The target is large ribosomal subunit protein bL25 from Heliorestis.

Target sequence: MEVIPLKVQKRERGSRGQLNKMRNQGLLPAVLYGKQKDDLLLSVPVKDLQTILHSEGGLNSIIALQLEGQASEDKHTVVVRDIQRDPITRSFNHVDFQQINMNEVISAELPIHFVGESVGVNAGGVIQHGIRSLQVEGMPAQLPGRIDVDITQLDLHDKLFVRDIQAPEGIEITSDPEQVVLSIVVPRAVIEKEEVTETTEATADEERTDGAKEEEKEGE

Starting minibinder sequence: SEEEKEEFMEELLEILMENMEMIIYDYEMSNEEIDLEEIEKEAKKLSEQYSKIFRIYMKDEDYYKKFEKLRKKLLKKFMEYAKKVKKNQ

Co-folded model of the target and the binder:
Amino acid sequence: MEVIPLKVQKRERGSRGQLNKMRNQGLLPAVLYGKQKDDLLLSVPVKDLQTILHSEGGLNSIIALQLEGQASEDKHTVVVRDIQRDPITRSFNHVDFQQINMNEVISAELPIHFVGESVGVNAGGVIQHGIRSLQVEGMPAQLPGRIDVDITQLDLHDKLFVRDIQAPEGIEITSDPEQVVLSIVVPRAVIEKEEVTETTEATADEERTDGAKEEEKEGE
Amino acid sequence: SEEEKEEFMEELLEILMENMEMIIYDYEMSNEEIDLEEIEKEAKKLSEQYSKIFRIYMKDEDYYKKFEKLRKKLLKKFMEYAKKVKKNQ
Repeated sequence: MEVIPLKVQKRERGSRGQLNKMRNQGLLPAVLYGKQKDDLLLSVPVKDLQTILHSEGGLNSIIALQLEGQASEDKHTVVVRDIQRDPITRSFNHVDFQQINMNEVISAELPIHFVGESVGVNAGGVIQHGIRSLQVEGMPAQLPGRIDVDITQLDLHDKLFVRDIQAPEGIEITSDPEQVVLSIVVPRAVIEKEEVTETTEATADEERTDGAKEEEKEGE
Repeated sequence: SEEEKEEFMEELLEILMENMEMIIYDYEMSNEEIDLEEIEKEAKKLSEQYSKIFRIYMKDEDYYKKFEKLRKKLLKKFMEYAKKVKKNQ
């Protein structure tokens, strides 16, 4: 997985008004959390960050922060730790970066993507969703942007648990293995209808059979 | 009975709406820009799948036609919701 450059600027701690002015100029307040030093306050171009997030790595994209004016000591290899959004506009308000070491395992969250059409759904089942993402650990270069799960073989009444998901090579799933990811169920109303229909049809068939044998010309 | 047929239709439409909403939820979890064309394609495919599910269990032609009308109305409402979510991005 390639490391994606992102040009950023150091910033001073600012008032609410100063931060809002920054956002209006297309810049996003950010913080870099590191191991050895106080956190760095940064200003990040929103469009450049969005471009990175739309890549295949998604939130787990490996970013080389490039502070303007410095080449060696101010380069940091990071991942996005958290994005804060305005609850009404959904615009980005703040980004947290975590400094990483490419040679050390990190924790991440992988969205689950279902592929294929379930044989259970084709047979009249409906999908009942559980958790939508997995907590994982792995080397930064090994982390995908999502985990694809083939549901083709799931039949009626099957449940997919976290333990049933095959982790990609080099990745350890740390989510609770007992959590349900997805279930294929028969709708509740159908179960009740099937029981009643079977009883009624059996009774009707017996009555019709008797009538048909006795009167050939009257029809059935 | 008529009550049982209505109950089944309502249950299936509820589940359909919940599953369509998951499409938008997945975009938000991934922090992706909402693509209305892709969402509509996915929602339409899902909606048509539920038409097939309904037909497996419902032989009554009047209820099938009613489900089809409501299913299409629900898809339209969902797409209006998706547009509001994108507008706020």

All structures and binding outcomes here are computed predictions, not measurements.

## Mutant 1

The mutation p.Asn31Tyr changes a binder loop residue that rests against the target's Leu59 and Ile83 and hydrogen-bonds to its Arg85. If it is made, the binder is predicted to bind better.

Tyr31 gives up the hydrogen bond but lies against target Leu53, Leu59, Ile83 and Phe92. The ring probably covers this hydrophobic patch better than a small polar amide can. The mutation is carried forward.

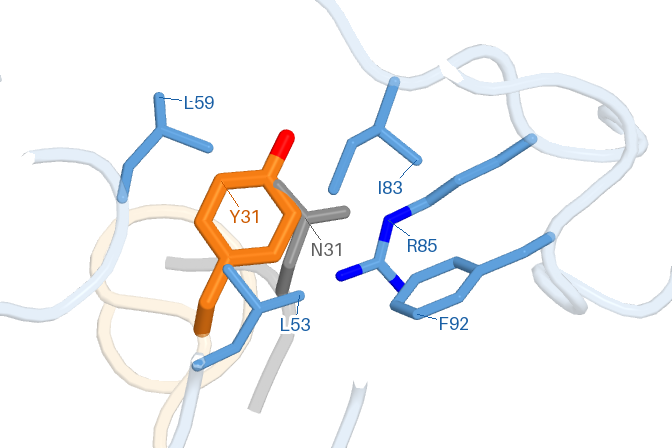
Binder p.Asn31Tyr, with the old side chain in gray, the new in orange, and target Leu53, Leu59, Ile83, Arg85 and Phe92 in blue. Dashes in these pictures mark polar contacts in a single prediction; the text counts only contacts that most of the models share.

## Mutant 2

In the binder's first helix, p.Asp26His replaces a salt-bridge partner of target Arg132. After this change, the binder is expected to bind as before.

His26 only grazes target His113. The lost bridge seems to contribute little, perhaps because water competes for both charges. Asp26 stays.

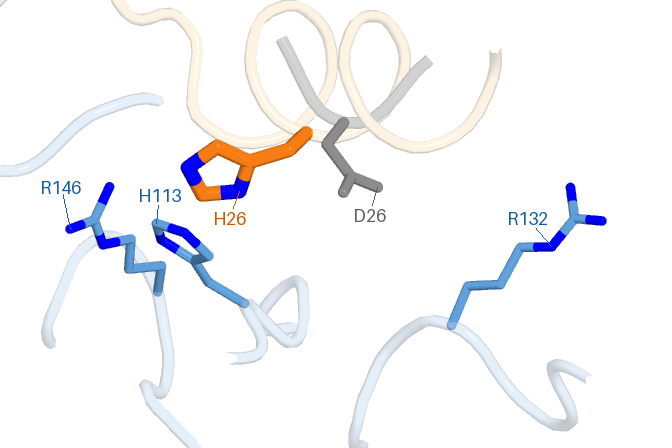
Binder p.Asp26His with target His113, Arg132 and Arg146.

## Mutant 3

The combination p.Ile15Leu + p.Glu33Tyr + p.Gln49Tyr + p.Ile53Trp alters binder residues that touch target Val126, His54, Val121 and Gly124, respectively. This mutant is predicted to underperform the best design so far.

Leu15 barely reaches target Val126, and Tyr33 loses a backbone hydrogen bond to target His54. In the second helix, Tyr49 and Trp53 gain bonds to the target backbone, but the binder shifts and its Glu11 loses contacts along target Pro187 to Ala189. The added bulk may be responsible, though no mutation is isolated. None is kept.

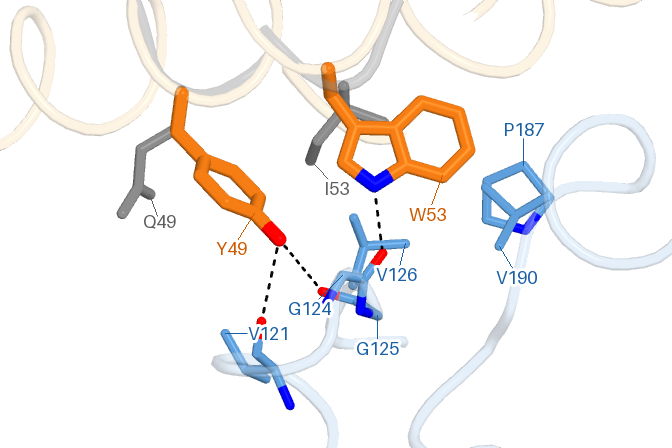
Binder p.Gln49Tyr + p.Ile53Trp near target Val121, Gly124, Gly125 and Pro187, with the old binder overlaid on the new pose.

## Mutant 4

Next comes p.Ile15Tyr + p.Asn19Phe + p.Tyr31His + p.Glu32Asp. On the target, the old residues respectively touch Val126, hydrogen-bond to His129, cover the hydrophobic patch and pair with Arg146. Introduce these mutations and the result is a large predicted decline in binding.

His31 bonds to target Arg85 but leaves Leu53 and Phe92. Phe19 trades its hydrogen bond for packing, Asp32 trades the salt bridge for contact with target His54, and Tyr15 stays on target Val126. Poorer coverage of the patch and lost polar contacts plausibly add up. The set is dropped.

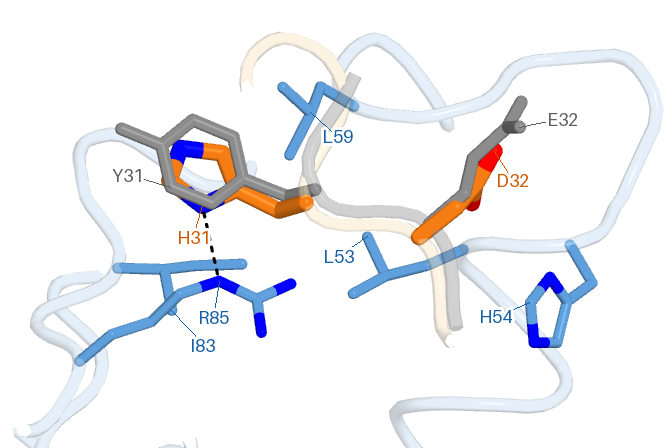
Binder p.Tyr31His + p.Glu32Asp near target His54, Leu59, Ile83 and Arg85, with the old binder overlaid on the new pose.

## Mutant 5

In the second helix, p.Lys45His replaces a lysine that forms a salt bridge with target Glu117. After the swap, predicted binding is about the same.

His45 only brushes that glutamate, suggesting that this bridge is also dispensable. Lys45 stays.

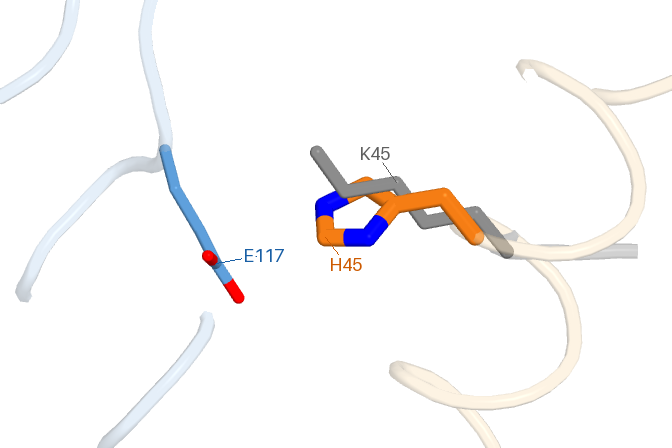
Binder p.Lys45His with target Glu117.

## Mutant 6

In p.Tyr31Arg + p.Glu33Asp + p.Lys45Glu + p.Ile53Val, the old residues meet the target's hydrophobic patch, His54, Glu117 and Gly124, respectively. If these changes are made, the binder is expected to bind far worse.

Arg31 reaches only Leu59 and Ile83 of the target patch. Asp33 loses the backbone bond to target His54, Glu45 loses the salt bridge, and Val53 still touches target Gly124. Placing a charge on a hydrophobic surface is a likely cost, though the other mutations may contribute. None is kept.

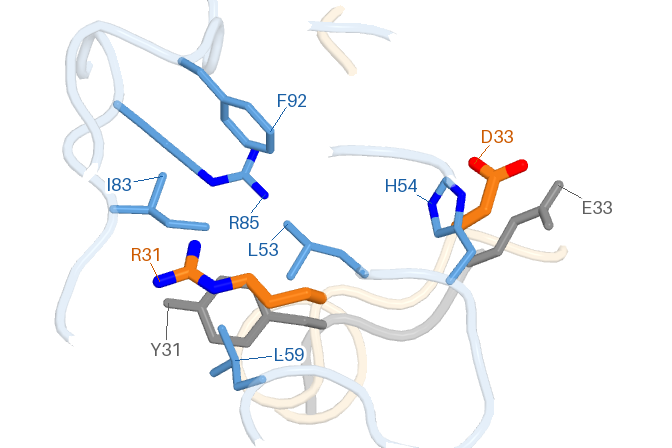
Binder p.Tyr31Arg + p.Glu33Asp with target Leu53, His54, Leu59, Ile83 and Phe92.

## Mutant 7

On its own, p.Tyr31Gly removes the side chain covering target Leu53, Leu59, Ile83 and Phe92. After this mutation, the binder is predicted to bind more loosely.

Gly31 hardly meets the target, and a new contact between binder Ile56 and target Ala123 does not compensate. This points to the value of the ring's packing, although glycine may also make the loop more flexible. Tyr31 stays.

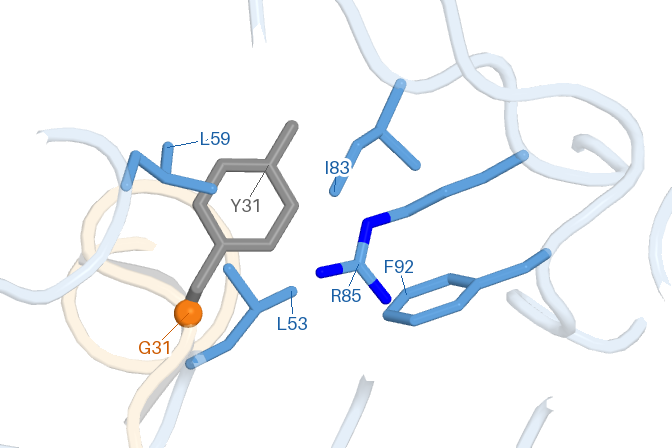
Binder p.Tyr31Gly with target Leu53, Leu59, Ile83 and Phe92.

## Mutant 8

With p.Leu12Ala + p.Tyr31Phe + p.Lys45Leu + p.Gln49Asp, the target contacts at stake are a light touch on Val126 and Pro187, the hydrophobic patch, the Glu117 bridge and packing against Val121. The resulting binder falls short of the best design so far in predicted binding.

Phe31 retains all four patch contacts, while Ala12, Leu45 and Asp49 have no lasting partners. The binder shifts, and its Glu11 loses both hydrogen bonds to the target backbone. The cost may therefore lie outside position 31. The set is dropped.

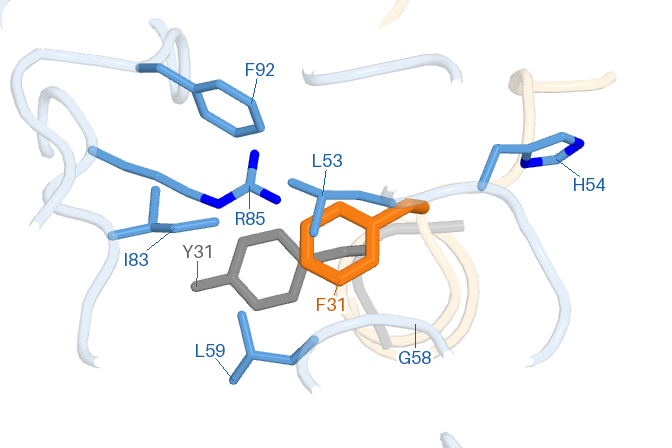
Binder p.Tyr31Phe with target Leu53, His54, Leu59, Ile83 and Phe92.

## Mutant 9

Near the start of the first helix, p.Glu4Tyr replaces a residue with no stable target contact. Introduce it and you get a predicted improvement in binding.

Tyr4 lies against target Ala189 and Lys193. An aromatic ring can rest on a methyl group and on lysine's hydrocarbon stem, so it probably extends the buried surface. Tyr4 is carried forward with Tyr31.

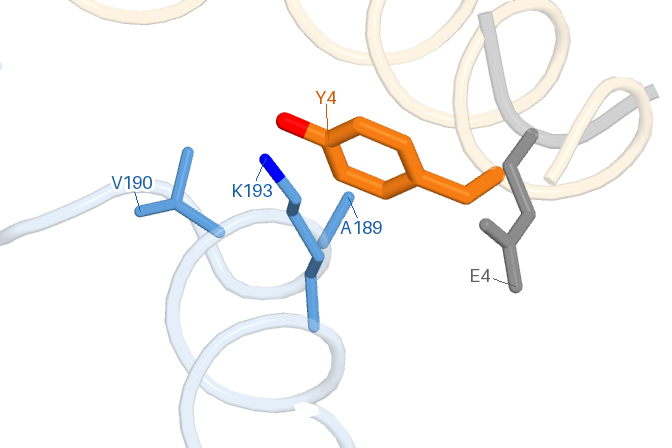
Binder p.Glu4Tyr with target Ala189, Val190 and Lys193.

## Mutant 10

In p.Met20Leu + p.Tyr31Met + p.Glu32Arg + p.Tyr64Leu, binder Tyr31 starts on the patch and Glu32 pairs with target Arg146, while the other two lack steady contacts. If all four mutations are made, the binder is predicted to bind about equally well.

Met31 touches target Leu53, Gly58, Leu59 and Ile83, so a flexible hydrophobic chain may substitute for the ring. Leu20 and Leu64 stay off the target, and Arg32 faces a like charge. Binder Asp26 loses its bridge while Met29 gains contact with target Pro111, so gains and losses could be cancelling. The set is not adopted.

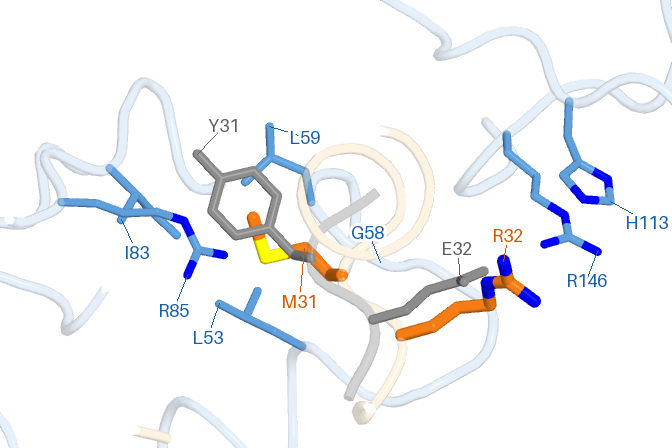
Binder p.Tyr31Met + p.Glu32Arg with target Leu53, Gly58, Leu59, Ile83 and Arg146.

## Mutant 11

This mutant is p.Phe8Leu + p.Met29Ile + p.Ser30Met + p.Glu32Arg. Binder Phe8 sits on target Pro187, Ala189 and Val190; binder Met29 and Ser30 graze target Pro111; and Glu32 pairs with target Arg146. After these changes, the binder is predicted to bind tighter.

Ile29 and Met30 now settle against target Pro111, with Met30 also reaching target His113. Leu8 loses target Val190, and Arg32 again faces a positive charge. The new nonpolar packing plausibly outweighs these losses, but no single mutation can take the credit. All four are carried forward.

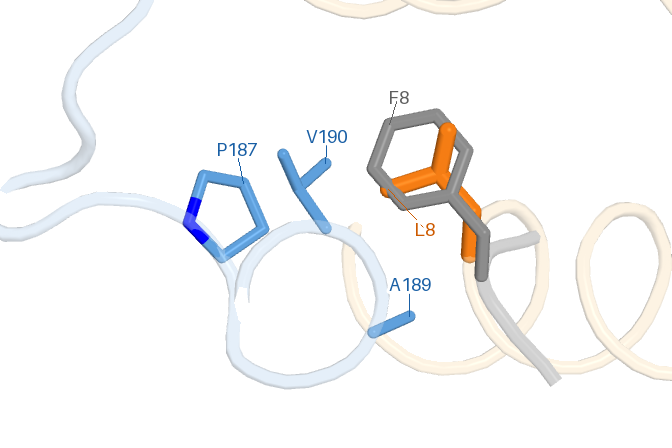
Binder p.Phe8Leu with target Pro187, Ala189 and Val190.

## Mutant 12

In p.Tyr4Glu + p.Met22Glu + p.Tyr31Gly + p.Val85Leu, the two tyrosines are taken off the target's Ala189 region and hydrophobic patch. Binder Met22 touches target His129 and Arg132, and binder Val85 has no steady partner. This version is predicted to bind less well than the best design so far.

Glu4 and Gly31 barely reach the target, and binder Met30 loses its packing. Glu22 gains a salt bridge to target Arg132 and Leu85 meets target Arg90, apparently too little to replace the lost hydrophobic contact. None is kept.

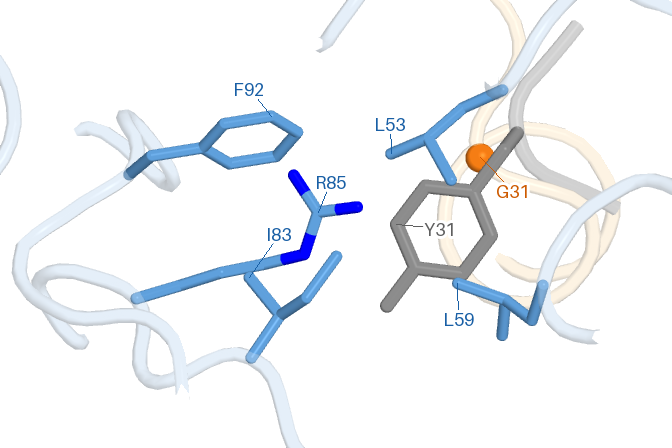
Binder p.Tyr31Gly with target Leu53, Leu59, Ile83, Arg85 and Phe92.

## Mutant 13

The first helix receives p.Glu11Asn + p.Ile15Met + p.Asn19Gln + p.Asp26Leu. Glu11 lies against target Pro187 and Arg188 and bonds to the backbone of Arg188 and Ala189; the others meet target Val126, His129 and Arg132. Introduce the set and predicted binding declines.

Asn11 holds only target Ala189, and binder Tyr4 and Leu8 each lose a contact nearby. Met15 keeps its packing, Gln19 adds a bond to the backbone of target Ile127, and Leu26 disengages. Since the Asp26 bridge seems dispensable in mutant 2, shortening residue 11 is the likelier cause. The set is dropped.

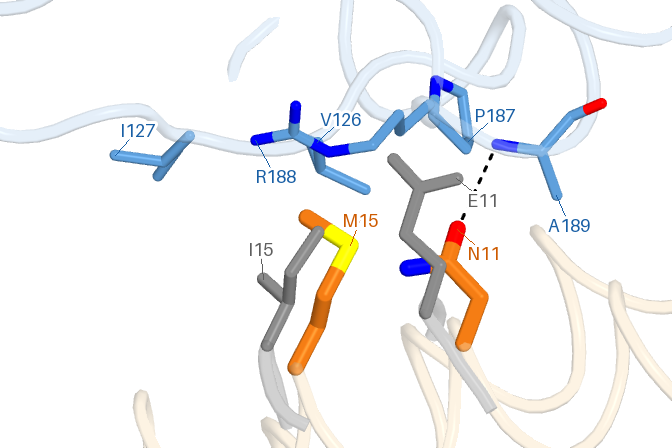
Binder p.Glu11Asn + p.Ile15Met with target Val126, Pro187, Arg188 and Ala189.

## Mutant 14

In p.Leu8Gly + p.Asn19Ser + p.Tyr50Phe + p.Tyr57Ala, Leu8 initially touches target Pro187 and Ala189, Asn19 bonds to target His129, and Tyr50 rests on target Val126. Tyr57 bonds to the backbone of target Gly124 and contacts Pro187 and Val190. If these mutations are made, the binder is predicted to bind much more weakly.

Phe50 keeps its contact, but Gly8 and Ala57 only skim the target and Ser19 lets go. The binder shifts, and its Tyr4 loses packing. Trimming several side chains probably hollows out the interface around target Pro187. None is kept.

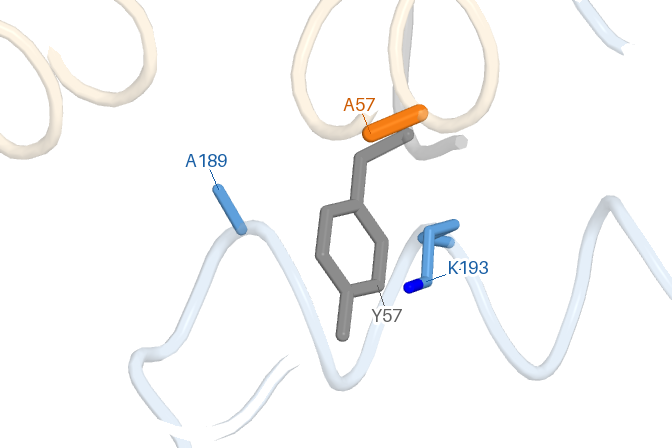
Binder p.Tyr57Ala near target Ala189 and Lys193, with the old binder overlaid on the new pose.

## Mutant 15

The single mutation p.Asn19Tyr replaces the amide bonded to target His129. After it, the binder is expected to bind more loosely.

Tyr19 lies against target Ile127 and His129 without that bond, and binder Met30 gains contact with target Arg146. Unlike position 31, this site seems to favor a well-placed polar group over a ring. Asn19 stays.

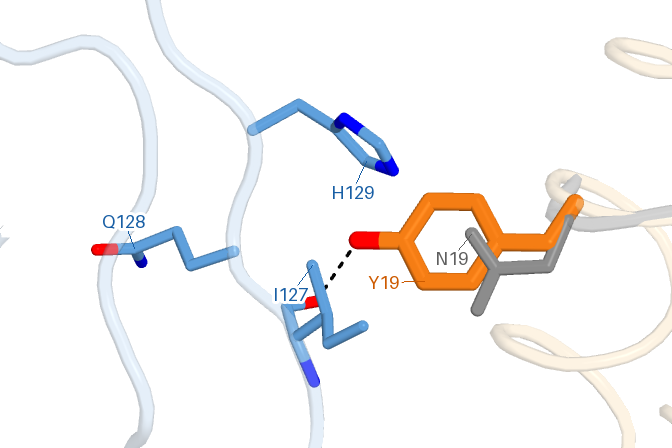
Binder p.Asn19Tyr with target Ile127, Gln128 and His129.

## Mutant 16

In the loop, p.Glu33Lys reverses the charge of a residue resting on target His54. The binder carrying it matches the best design so far in predicted binding.

Lys33 rests on the same histidine, so this contact appears indifferent to the sign of the charge. Glu33 stays.

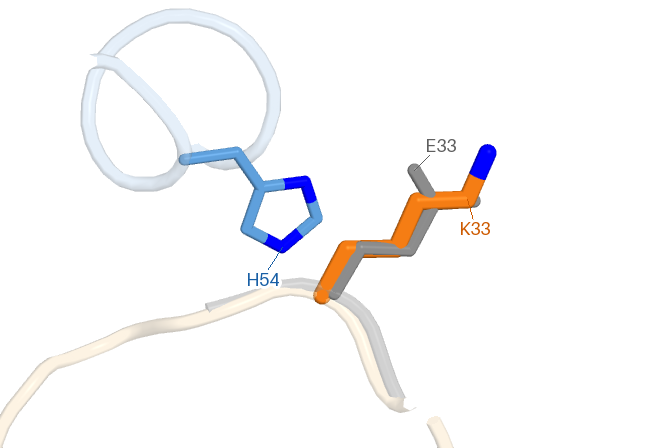
Binder p.Glu33Lys with target His54.

## Mutant 17

Here the set is p.Met22His + p.Asp26Arg + p.Arg32Tyr + p.Asn88Pro. On the target, the old residues respectively touch His129 and Arg132, pair with Arg132, sit near Arg146, and graze Thr89 and Ser91. Introduce the four and you get a decline in predicted binding.

His22 keeps its contacts and adds a hydrogen bond to target Arg132, while Arg26, Tyr32 and Pro88 make only glancing contact. Charge reversal beside that arginine, or proline in the third helix, could be costly, but the contacts do not settle it. The set is dropped.

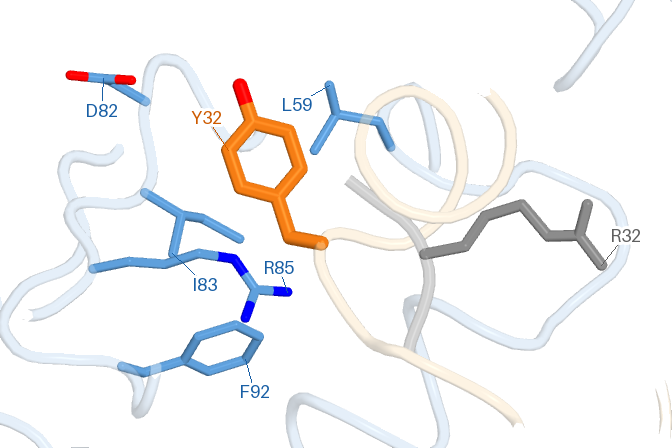
Binder p.Arg32Tyr near target Leu59, Ile83 and Arg85, with the old binder overlaid on the new pose.

## Mutant 18

In the first helix, p.Leu12Met changes a residue lying against target Pro187. After this mutation, the binder is predicted to bind as before.

Met12 also reaches target Val126, and binder Asn19 gains a bond to the backbone of target Ile127. The contacts do not explain why these additions bring no predicted gain. Leu12 stays.

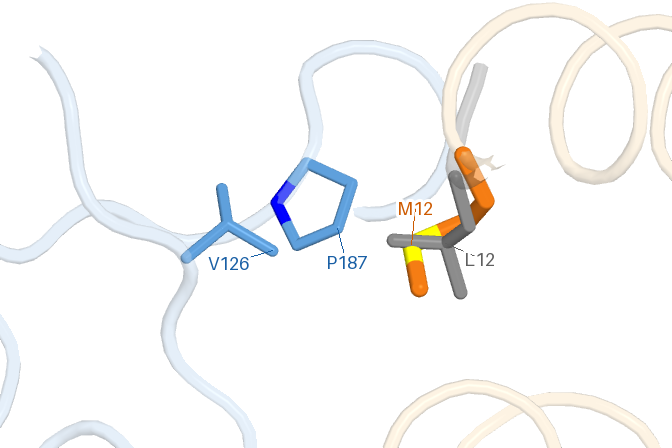
Binder p.Leu12Met with target Val126 and Pro187.

## What the predictions favor

The best design overall is mutant 11, carrying p.Glu4Tyr + p.Phe8Leu + p.Met29Ile + p.Ser30Met + p.Asn31Tyr + p.Glu32Arg. It is predicted to bind far better than the start, and its interface is modelled with confidence.

Final sequence: SEEYKEELMEELLEILMENMEMIIYDYEIMYREIDLEEIEKEAKKLSEQYSKIFRIYMKDEDYYKKFEKLRKKLLKKFMEYAKKVKKNQ

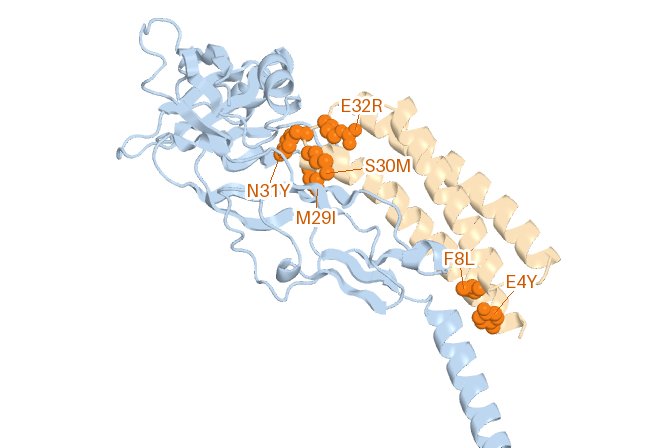
The final complex, with the target in pale blue, the binder in pale orange and side chains changed from the start as orange spheres.

The predictions favor hydrophobic coverage of the target. The clearest cases are binder Tyr31 on target Leu53, Leu59, Ile83 and Phe92, where methionine may also serve, and binder Tyr4 on target Ala189, Val190 and Lys193. Nonpolar residues at binder positions 29 and 30, facing target Pro111 and His113, look useful too, though that evidence comes from combined mutations.

They also favor keeping binder Asn19 bonded to target His129 and, less certainly, binder Glu11 and Tyr57 bonded to the target backbone, with binder Leu8 packed nearby. The salt bridges from binder positions 26, 32 and 45, and the charge at 33, seem to matter little.

The predictions argue against glycine at binder position 31, and probably against polar or charged replacements for its tyrosine. They also disfavor an aromatic ring at 19, and combinations that shorten 8, 11 or 57 or crowd 49 and 53.